A tryptophan sat on one of the target's helices, its broad, flat ring available to whatever settled beside it. Nearby lay a small hydrophobic patch and a run of loop residues with backbone groups open to hydrogen bonding. The target was an N-acetyltransferase domain-containing protein from Pseudomonadota, possibly just one domain of it, and its partner was a 68-residue minibinder. Every structure and outcome here came from computation, and none was measured.

The target's sequence: MPIKEYIHGDGKDYQLWGNVGRLIVDPAVHKKLGVAVSSKEKDVWWVNMTEKSCTTGFASARPMQNGNLHLRYFYSADDNAMELKTLVMRSVRYAREHGHKQIYTNQPRDMVWLAKLGFKPIPKEKGIFIKWEMEL

The starting binder: DFKEELRKEFGLGEKDEDFLNELAAYAKRLKESQKKFNDDYEGETEEERQARIKKEVKELLKAYLAQQ

Here is the predicted structure of the unmutated complex.
């Protein structure tokens, strides 16, 4: 199934919320991500679903005023490594196509597979989460 | 009470109570969420933040009702 792209506020929000709404409110999802999930107008979403329209994973990113794209979430219900990498790389492709200078994400410092995709960790002395960034 | 406001505005019944409780807990988690990245790149005030959270909850509720 191809990944479906939605932009919050572009007239298809009903479909977006129908596809991800139950996951957005789910405390198990928040625990896995380390943060509560939210959205704002102009946030872009990528949603992966089965043929029965069950959402298996999603990603979401926000265009920032400085021209960067903030990849805020990427999620897979089954922790499917291929699904996660596909969602992240879809966001990278979007950032390139829309002229963003950088894509970045705040993720655990031990999420080293991001480096294999081209993200560079920005060192921080404390906290579990660090900034991972890719110049585009 | 925001839950009672939602019950009245959307005509919710007993069958909707579990989801309404889940939405209220979600809104509370958003308010209390750990700050690990900057969500307010536009300088959002607390009043604007609370209004946005309420709006998001209502959109989620609309989507739930459309699937009933």
């Amino acid at each position: 199934m191809p990944i479906k792209e939605y932009i919050h506020g572009d007239g298809k929000d009903y479909q977006l919320w129908g596809n991800v709404g139950r996951l957005i409110v789910d405390p198990a999802v928040h625990k896995k991500l380390g943060v509560a999930v939210s959205s704002k107008e102009k946030d872009v979403w990528w949603v992966n679903m089965t043929e029965k329209s069950c959402t298996t994973g999603f990603a979401s990113a926000r265009p920032m005023q400085n021209g960067n794209l903030h990849l805020r979430y990427f999620y897979s219900a089954d922790d499917n490594a291929m699904e996660l990498k596909t969602l992240v790389m879809r966001s990278v492709r979007y950032a390139r196509e829309h002229g963003h200078k950088q894509i970045y994400t705040n993720q655990p410092r031990d999420m080293v597979w991001l480096a294999k995709l081209g993200f560079k960790p920005i060192p921080k002395e404390k906290g579990i989460f660090i900034k991972w960034e890719m110049e585009l | 009470d925001f839950k009672e406001e939602l019950r009245k505005e959307f005509g919710l019944g007993e069958k909707d109570e579990d989801f309404l409780n889940e939405l209220a807990a979600y809104a509370k988690r958003l308010k209390e969420s750990q700050k690990k990245f900057n969500d307010d790149y536009e300088g959002e005030t607390e009043e604007e933040r609370q209004a946005r959270i309420k709006k998001e909850v209502k959109e989620l509720l609309k989507a739930y009702l459309a699937q009933q």

That tryptophan was the target's Trp17, and the binder's third helix ran across it. The binder's second helix lay over the target's Ile24, Val25 and His30, while the following loop reached toward the target's Arg62. Each mutant was compared with its parent, the best design up to that point.

We began in the binder's second helix with Glu22→Pro, where the glutamate had rested against the target's Val25. Predicted binding was weaker. Proline still touched Val25, but it has no backbone amide hydrogen to donate, and it probably strained the helix.

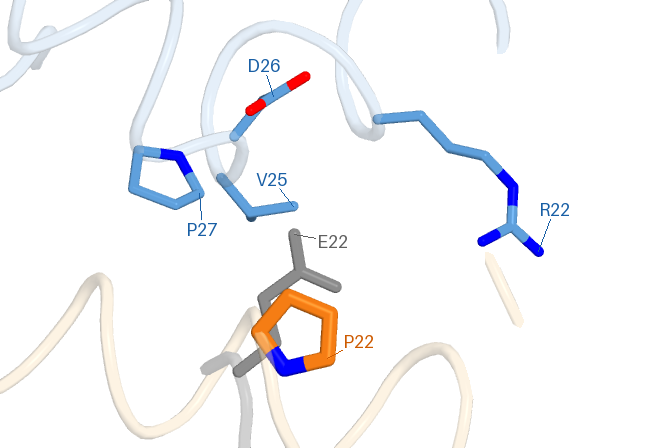
Glu22→Pro near the target's Arg22, Val25, Asp26 and Pro27, with the old side chain gray, the new one orange and target residues blue. The close-ups each come from a single predicted structure, whose polar contacts are dashed; the text follows the consensus of the predictions, so the two can differ.

In the third helix came Leu60→Lys, at a leucine that lay against the target's Trp17 and Gly21. Here predicted binding fell a long way. The lysine reached the target's Trp17 and Ile24 but found no acidic partner, so the likely cost was a charge placed in a greasy spot.

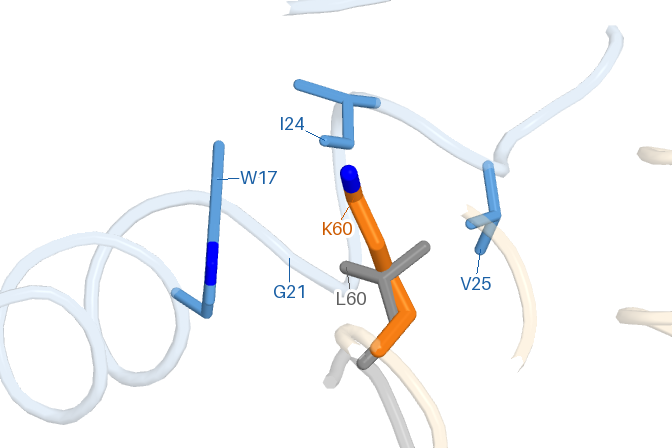
Leu60→Lys with the target's Trp17, Gly21, Ile24 and Val25.

Tyr26→Trp enlarged a ring in the second helix that covered the target's Ile24, Val25 and His30 and hydrogen-bonded to the backbone of its Val37. The mutant was predicted to bind much more weakly. No reliable placement emerged for it, perhaps because the larger ring fitted the tyrosine's space poorly.

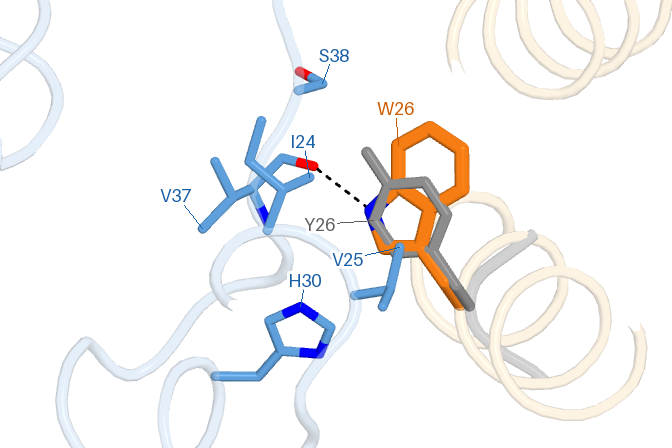
Tyr26→Trp among the target's Ile24, Val25, His30, Val37 and Ser38.

Leu60→Met returned to the leucine over the target's Trp17 and Gly21, and predicted binding weakened. Methionine kept those neighbors and added the target's Ile24 and Val25, so the contacts alone did not explain the loss. Its flexible chain may have been costly to hold still.

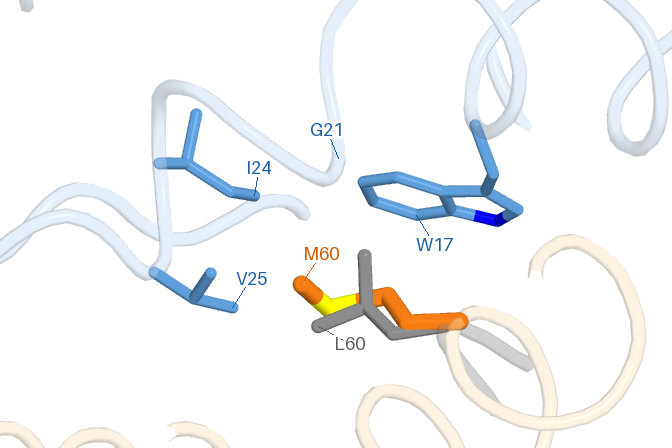
Leu60→Met beside the target's Trp17, Gly21, Ile24 and Val25.

Leu23→Gln altered a second-helix residue that only grazed the target's Val25. Predicted binding became far weaker, and the complex could not be modelled with confidence. So light a contact hardly accounted for that; the leucine may also have helped hold the binder's helices together.

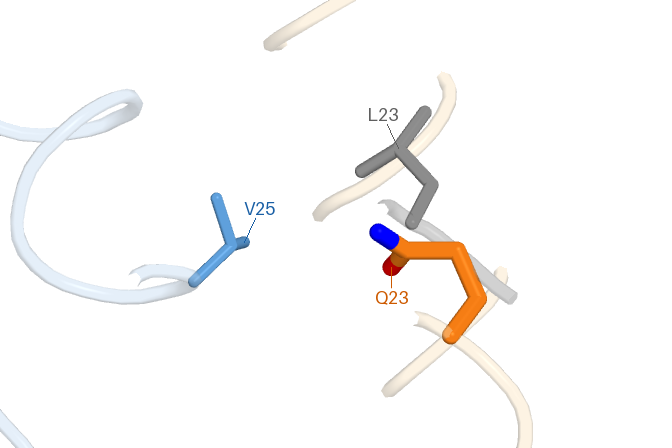
Leu23→Gln next to the target's Val25.

With Tyr26→Gln, an amide replaced the ring that spanned the target's Ile24, Val25 and His30 and bonded to its Val37 backbone. The result was weaker predicted binding. Glutamine hydrogen-bonded to the backbones of the target's Ile24 and Val37 and still touched Val25, but it no longer lay against Ile24 or His30. Polar bonds apparently could not substitute for the ring's packing.

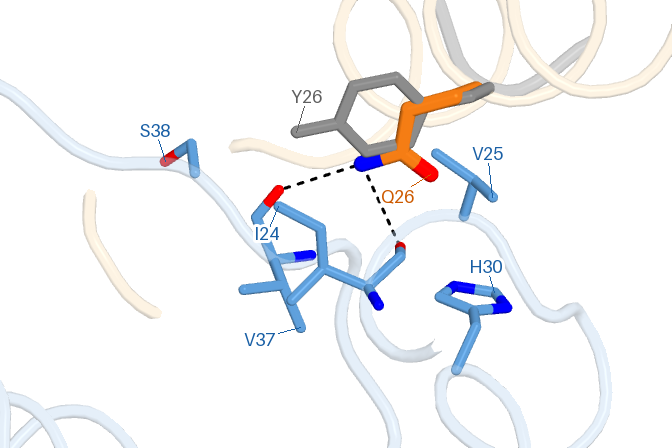
Tyr26→Gln with the target's Ile24, Val25, His30, Val37 and Ser38.

Glu59→Tyr changed a third-helix glutamate that leaned on the target's Trp17. This mutant was predicted to bind more weakly. The tyrosine contacted the target's His8, Asp13 and Trp17, hydrogen-bonding to Asp13 and Trp17. However, the binder's Lys55 lost its salt bridge to the target's Glu41, and the binder's Glu56 let go of the target's Ser38 and Ser39. The local gain seemed to come at the neighbors' expense.

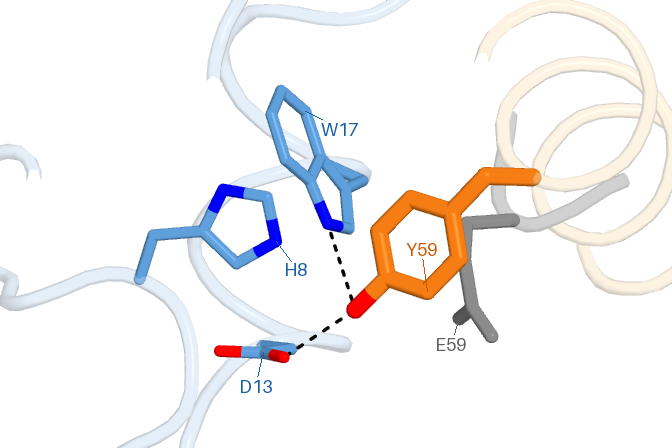
Glu59→Tyr beside the target's His8, Asp13 and Trp17.

Tyr26→Asp put a short acid where the tyrosine had covered the target's Ile24, Val25 and His30 and bonded to its Val37 backbone. Predicted binding dropped sharply, and no dependable arrangement of the pair was found. Aspartate presumably left the hydrophobic patch uncovered and brought an unwelcome charge to it.

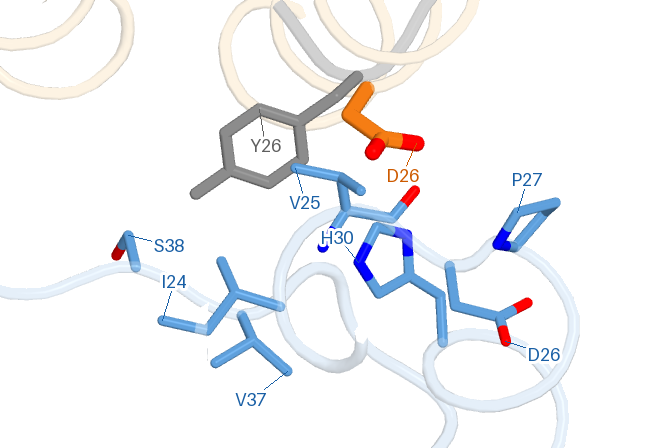
Tyr26→Asp laid onto the parent's pose, near the target's Ile24, Val25, His30 and Val37.

One mutant combined Glu59→Pro, at the glutamate against the target's Trp17, with Gln68→Asn, at a terminal residue with no lasting target contact. Its predicted binding was weaker. Proline still met Trp17 and the asparagine stayed free, while the binder's Glu56 lost its bond to the target's Ser39 backbone. A disturbed helix was a plausible cause, though the two replacements were not tested apart.

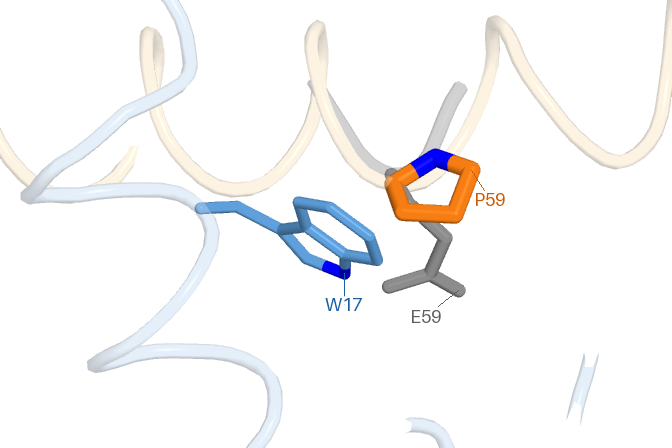
Glu59→Pro against the target's Trp17.

Asp39→Leu fell in the binder's loop, where the aspartate had no consistent partner on the target. Predicted binding came out weaker. Leucine found no partner either, and the binder's Tyr41 and Lys55 lost the target's Arg62 and Glu41, respectively. The effect was probably indirect, through the shape of the loop.

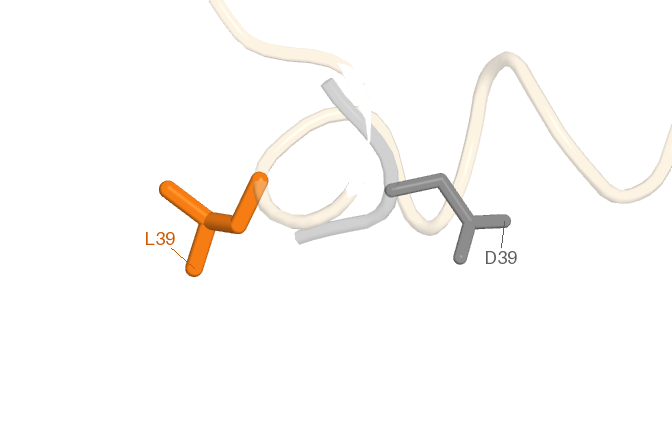
Asp39→Leu, with the old binder laid onto the new pose and no target residue close enough to draw.

Asp39→Glu, at that same unpartnered loop position, came with Leu60→Ile, at the leucine on the target's Trp17 and Gly21. Predicted binding was stronger, and this mutant became the parent. The longer acid touched and hydrogen-bonded to the target's Tyr104, while isoleucine spread across the target's Trp17, Gly21, Ile24 and Val25. Methionine had reached those residues too, so any benefit from isoleucine may have lain in its stiffer, branched shape. Neither replacement could be credited alone.

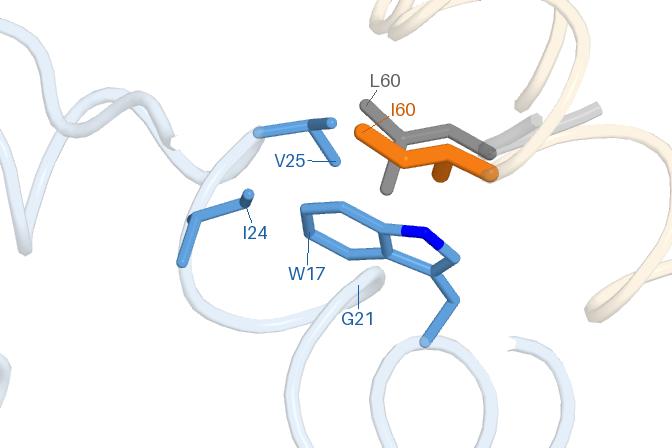
Leu60→Ile with the target's Trp17, Gly21, Ile24 and Val25.

Phe19→Met was then paired with Ile60→Glu. The phenylalanine, in the second helix, had lain on the target's Arg22 and Val25, and the isoleucine on its Trp17, Gly21, Ile24 and Val25. Predicted binding was far weaker, with no trustworthy model of the complex. A charge at position 60 was again suspect, although losing the phenylalanine ring could have contributed.

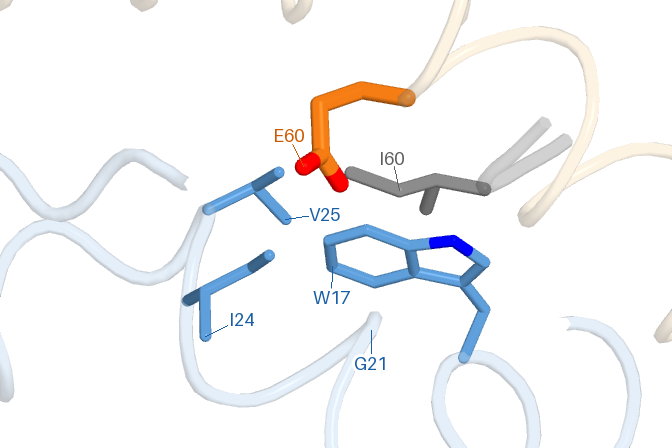
Ile60→Glu facing the target's Trp17, Gly21, Ile24 and Val25.

Ala63→Ile enlarged a small third-helix residue that sat against the target's Trp17. A large loss of predicted binding followed. The isoleucine touched the target's Tyr14 as well as Trp17, but the binder's Ile60 lost the target's Ile24, and the binder's Gln67 lost its bond to the target's Gly18 backbone. The extra bulk probably propped the helix away from the surface.

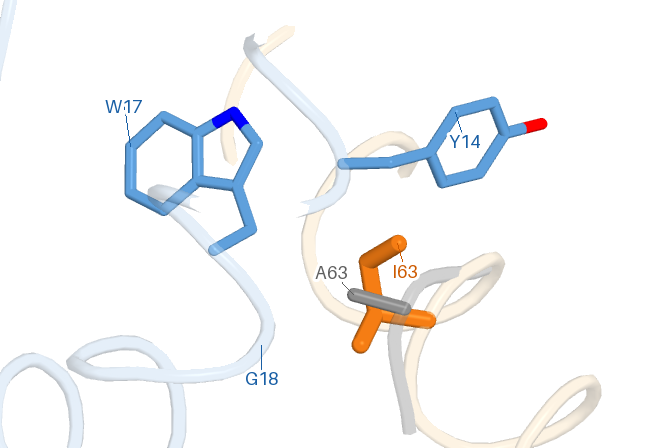
Ala63→Ile near the target's Tyr14, Trp17 and Gly18.

Glu56→Leu replaced a third-helix acid that touched the target's Trp17 and Ser38 and hydrogen-bonded to its Ser39 backbone. The mutant was predicted to bind more strongly and took over as parent. Leucine gave up the hydrogen bond but nestled against Trp17 and both serines, and the binder's Glu59 gained a bond to the target's His8. A nonpolar side chain apparently suited the tryptophan's edge of the site better than a carboxylate.

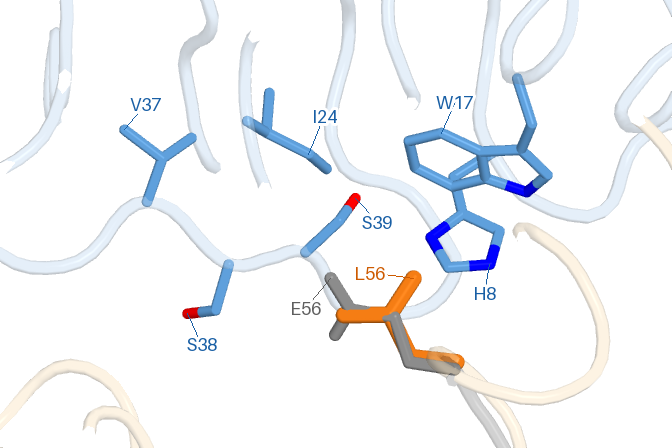
Glu56→Leu among the target's His8, Trp17, Ile24, Val37, Ser38 and Ser39.

Tyr26→Trp appeared again, now with Asp40→Glu. In this parent the tyrosine touched the target's Val25 and Val37 and bonded to the Val37 backbone. The loop aspartate held the target's His70 by a hydrogen bond, Arg72 by a salt bridge and Arg62 through its own backbone. Together the replacements made predicted binding much weaker. Tryptophan lay on the target's Ile24, Val25 and His30 and bonded to the Ile24 and Val37 backbones, while glutamate kept the arginines but lost His70. The earlier tryptophan mutant made the ring a suspect, without clearing the glutamate.

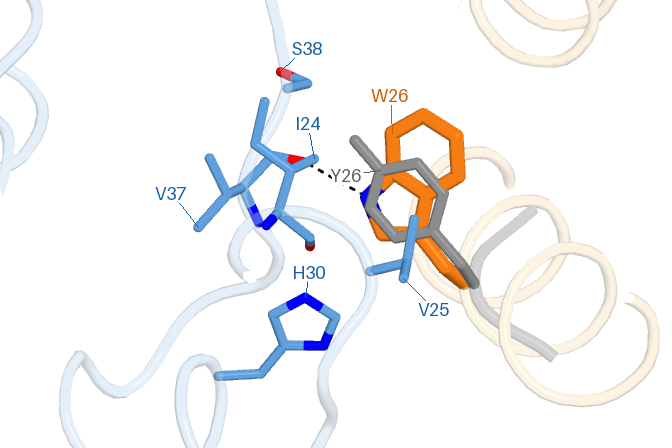
Tyr26→Trp alongside the target's Ile24, Val25, His30, Val37 and Ser38.

Gln50→Asp changed a third-helix residue that made no regular contact with the target. Predicted binding was essentially unchanged, and the parent was kept. The aspartate also stayed clear of the target, which probably explained the indifference.

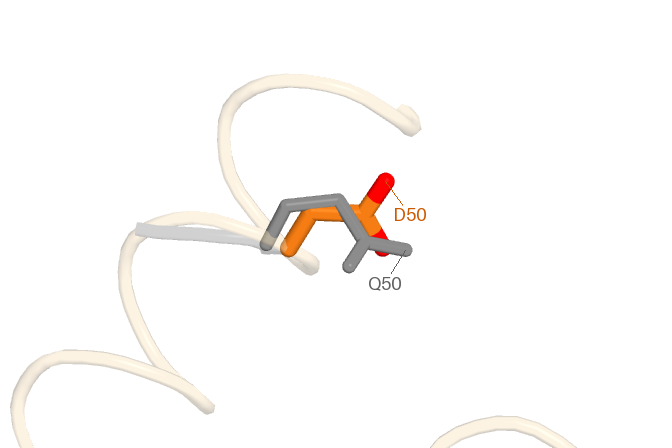
Gln50→Asp, with no target residue near enough to be drawn.

Gln34→Asp made the same exchange in the second helix, at another glutamine without a steady partner. Predicted binding grew stronger, giving a new parent. The aspartate hydrogen-bonded to the target's Ser38, as the binder's Arg52 now did too, although the binder's Glu39 lost the target's Met64 and Tyr104. The short acid seemed well placed to organize polar contacts around that serine.

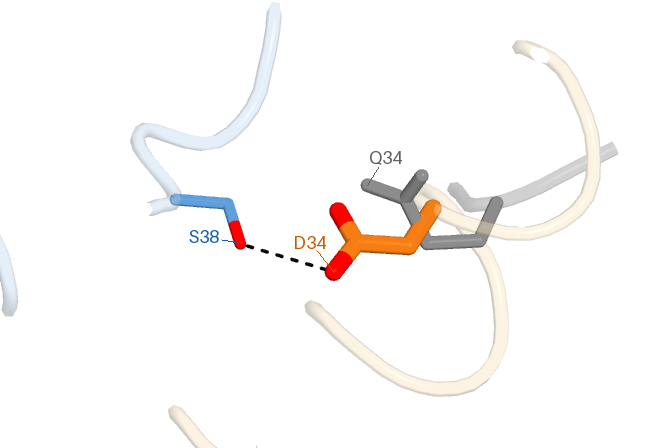
Gln34→Asp beside the target's Ser38.

Arg52→Lys altered that third-helix arginine, which bonded to the target's Ser38 and Ser39 backbone and lay along its Lys40. The exchange weakened predicted binding. Lysine made neither bond and left its positive charge near the target's Lys40, and the binder's Asp34 lost Ser38 as well. Arginine's branched tip, able to donate in several directions, had probably held this network together.

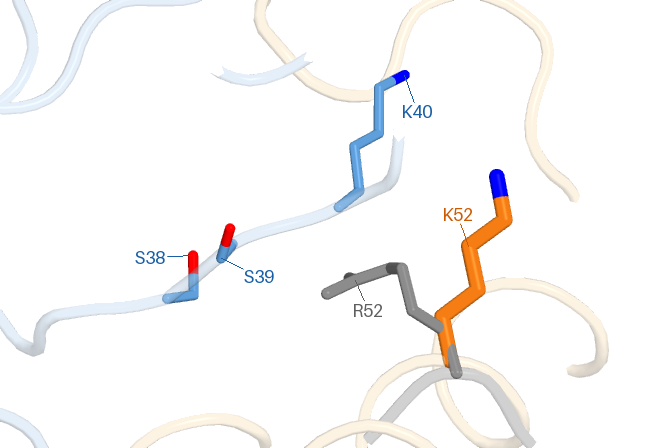
Arg52→Lys near the target's Ser38, Ser39 and Lys40.

Glu59→Lys reversed the charge of a residue that now hydrogen-bonded to the target's His8 and Trp17 but sat near its like-charged Asp13. Predicted binding stayed about the same, so the glutamate remained. Lysine formed a salt bridge with Asp13 and rested on Trp17, and this gain appeared to offset the hydrogen bonds it gave up.

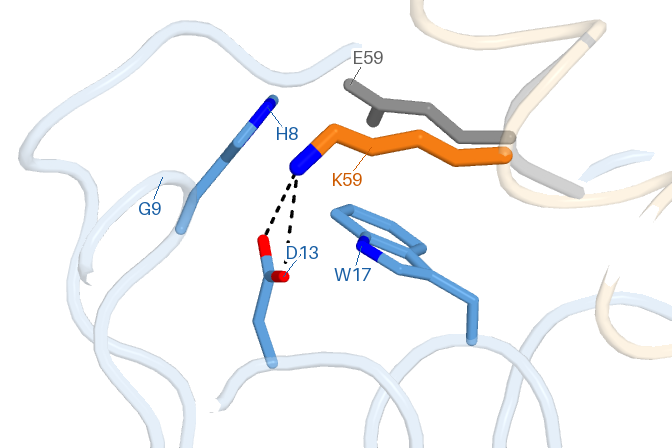
Glu59→Lys with the target's His8, Gly9, Asp13 and Trp17.

The best design therefore carried Gln34→Asp, Asp39→Glu, Glu56→Leu and Leu60→Ile. Its interface was modelled with confidence, and it was predicted to bind far more strongly than the starting binder.

Its sequence: DFKEELRKEFGLGEKDEDFLNELAAYAKRLKESDKKFNEDYEGETEEERQARIKKLVKEILKAYLAQQ

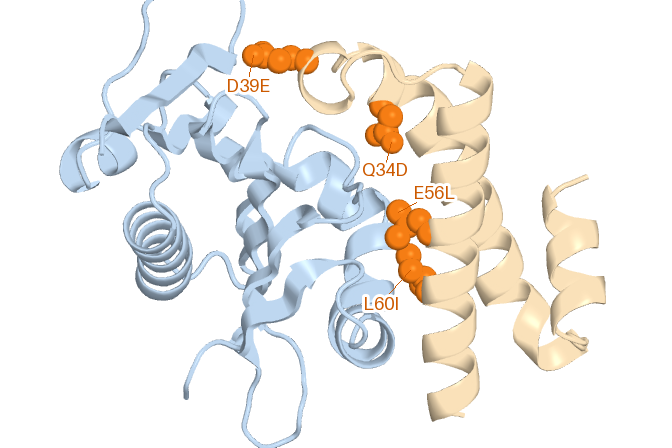
The whole final complex, with the target pale blue, the binder pale orange and side chains that differ from the start as orange spheres.

So what did this target want? Around its Trp17, the predictions favored closely fitted nonpolar residues on the binder: leucine at 56, a branched hydrophobic side chain at 60 and a small alanine at 63. Binder position 59 accepted a long charged residue of either sign. Over the target's Ile24, Val25 and His30, they favored tyrosine at binder position 26, offering both a ring and a hydrogen bond to the target's Val37 backbone, with leucine kept nearby at 23.

At the target's Ser38 and Ser39, the predictions favored polar partners, the binder's Asp34 and Arg52. The best model also kept an acid at binder position 39 and used the binder's Asp40 and Tyr41 against the target's Arg62 and Arg72, though neither of those two residues was tested alone. The things to avoid, by these predictions, were charge at binder position 60, bulk at 63, a larger ring or a smaller polar residue at 26, and proline within the contacting helices.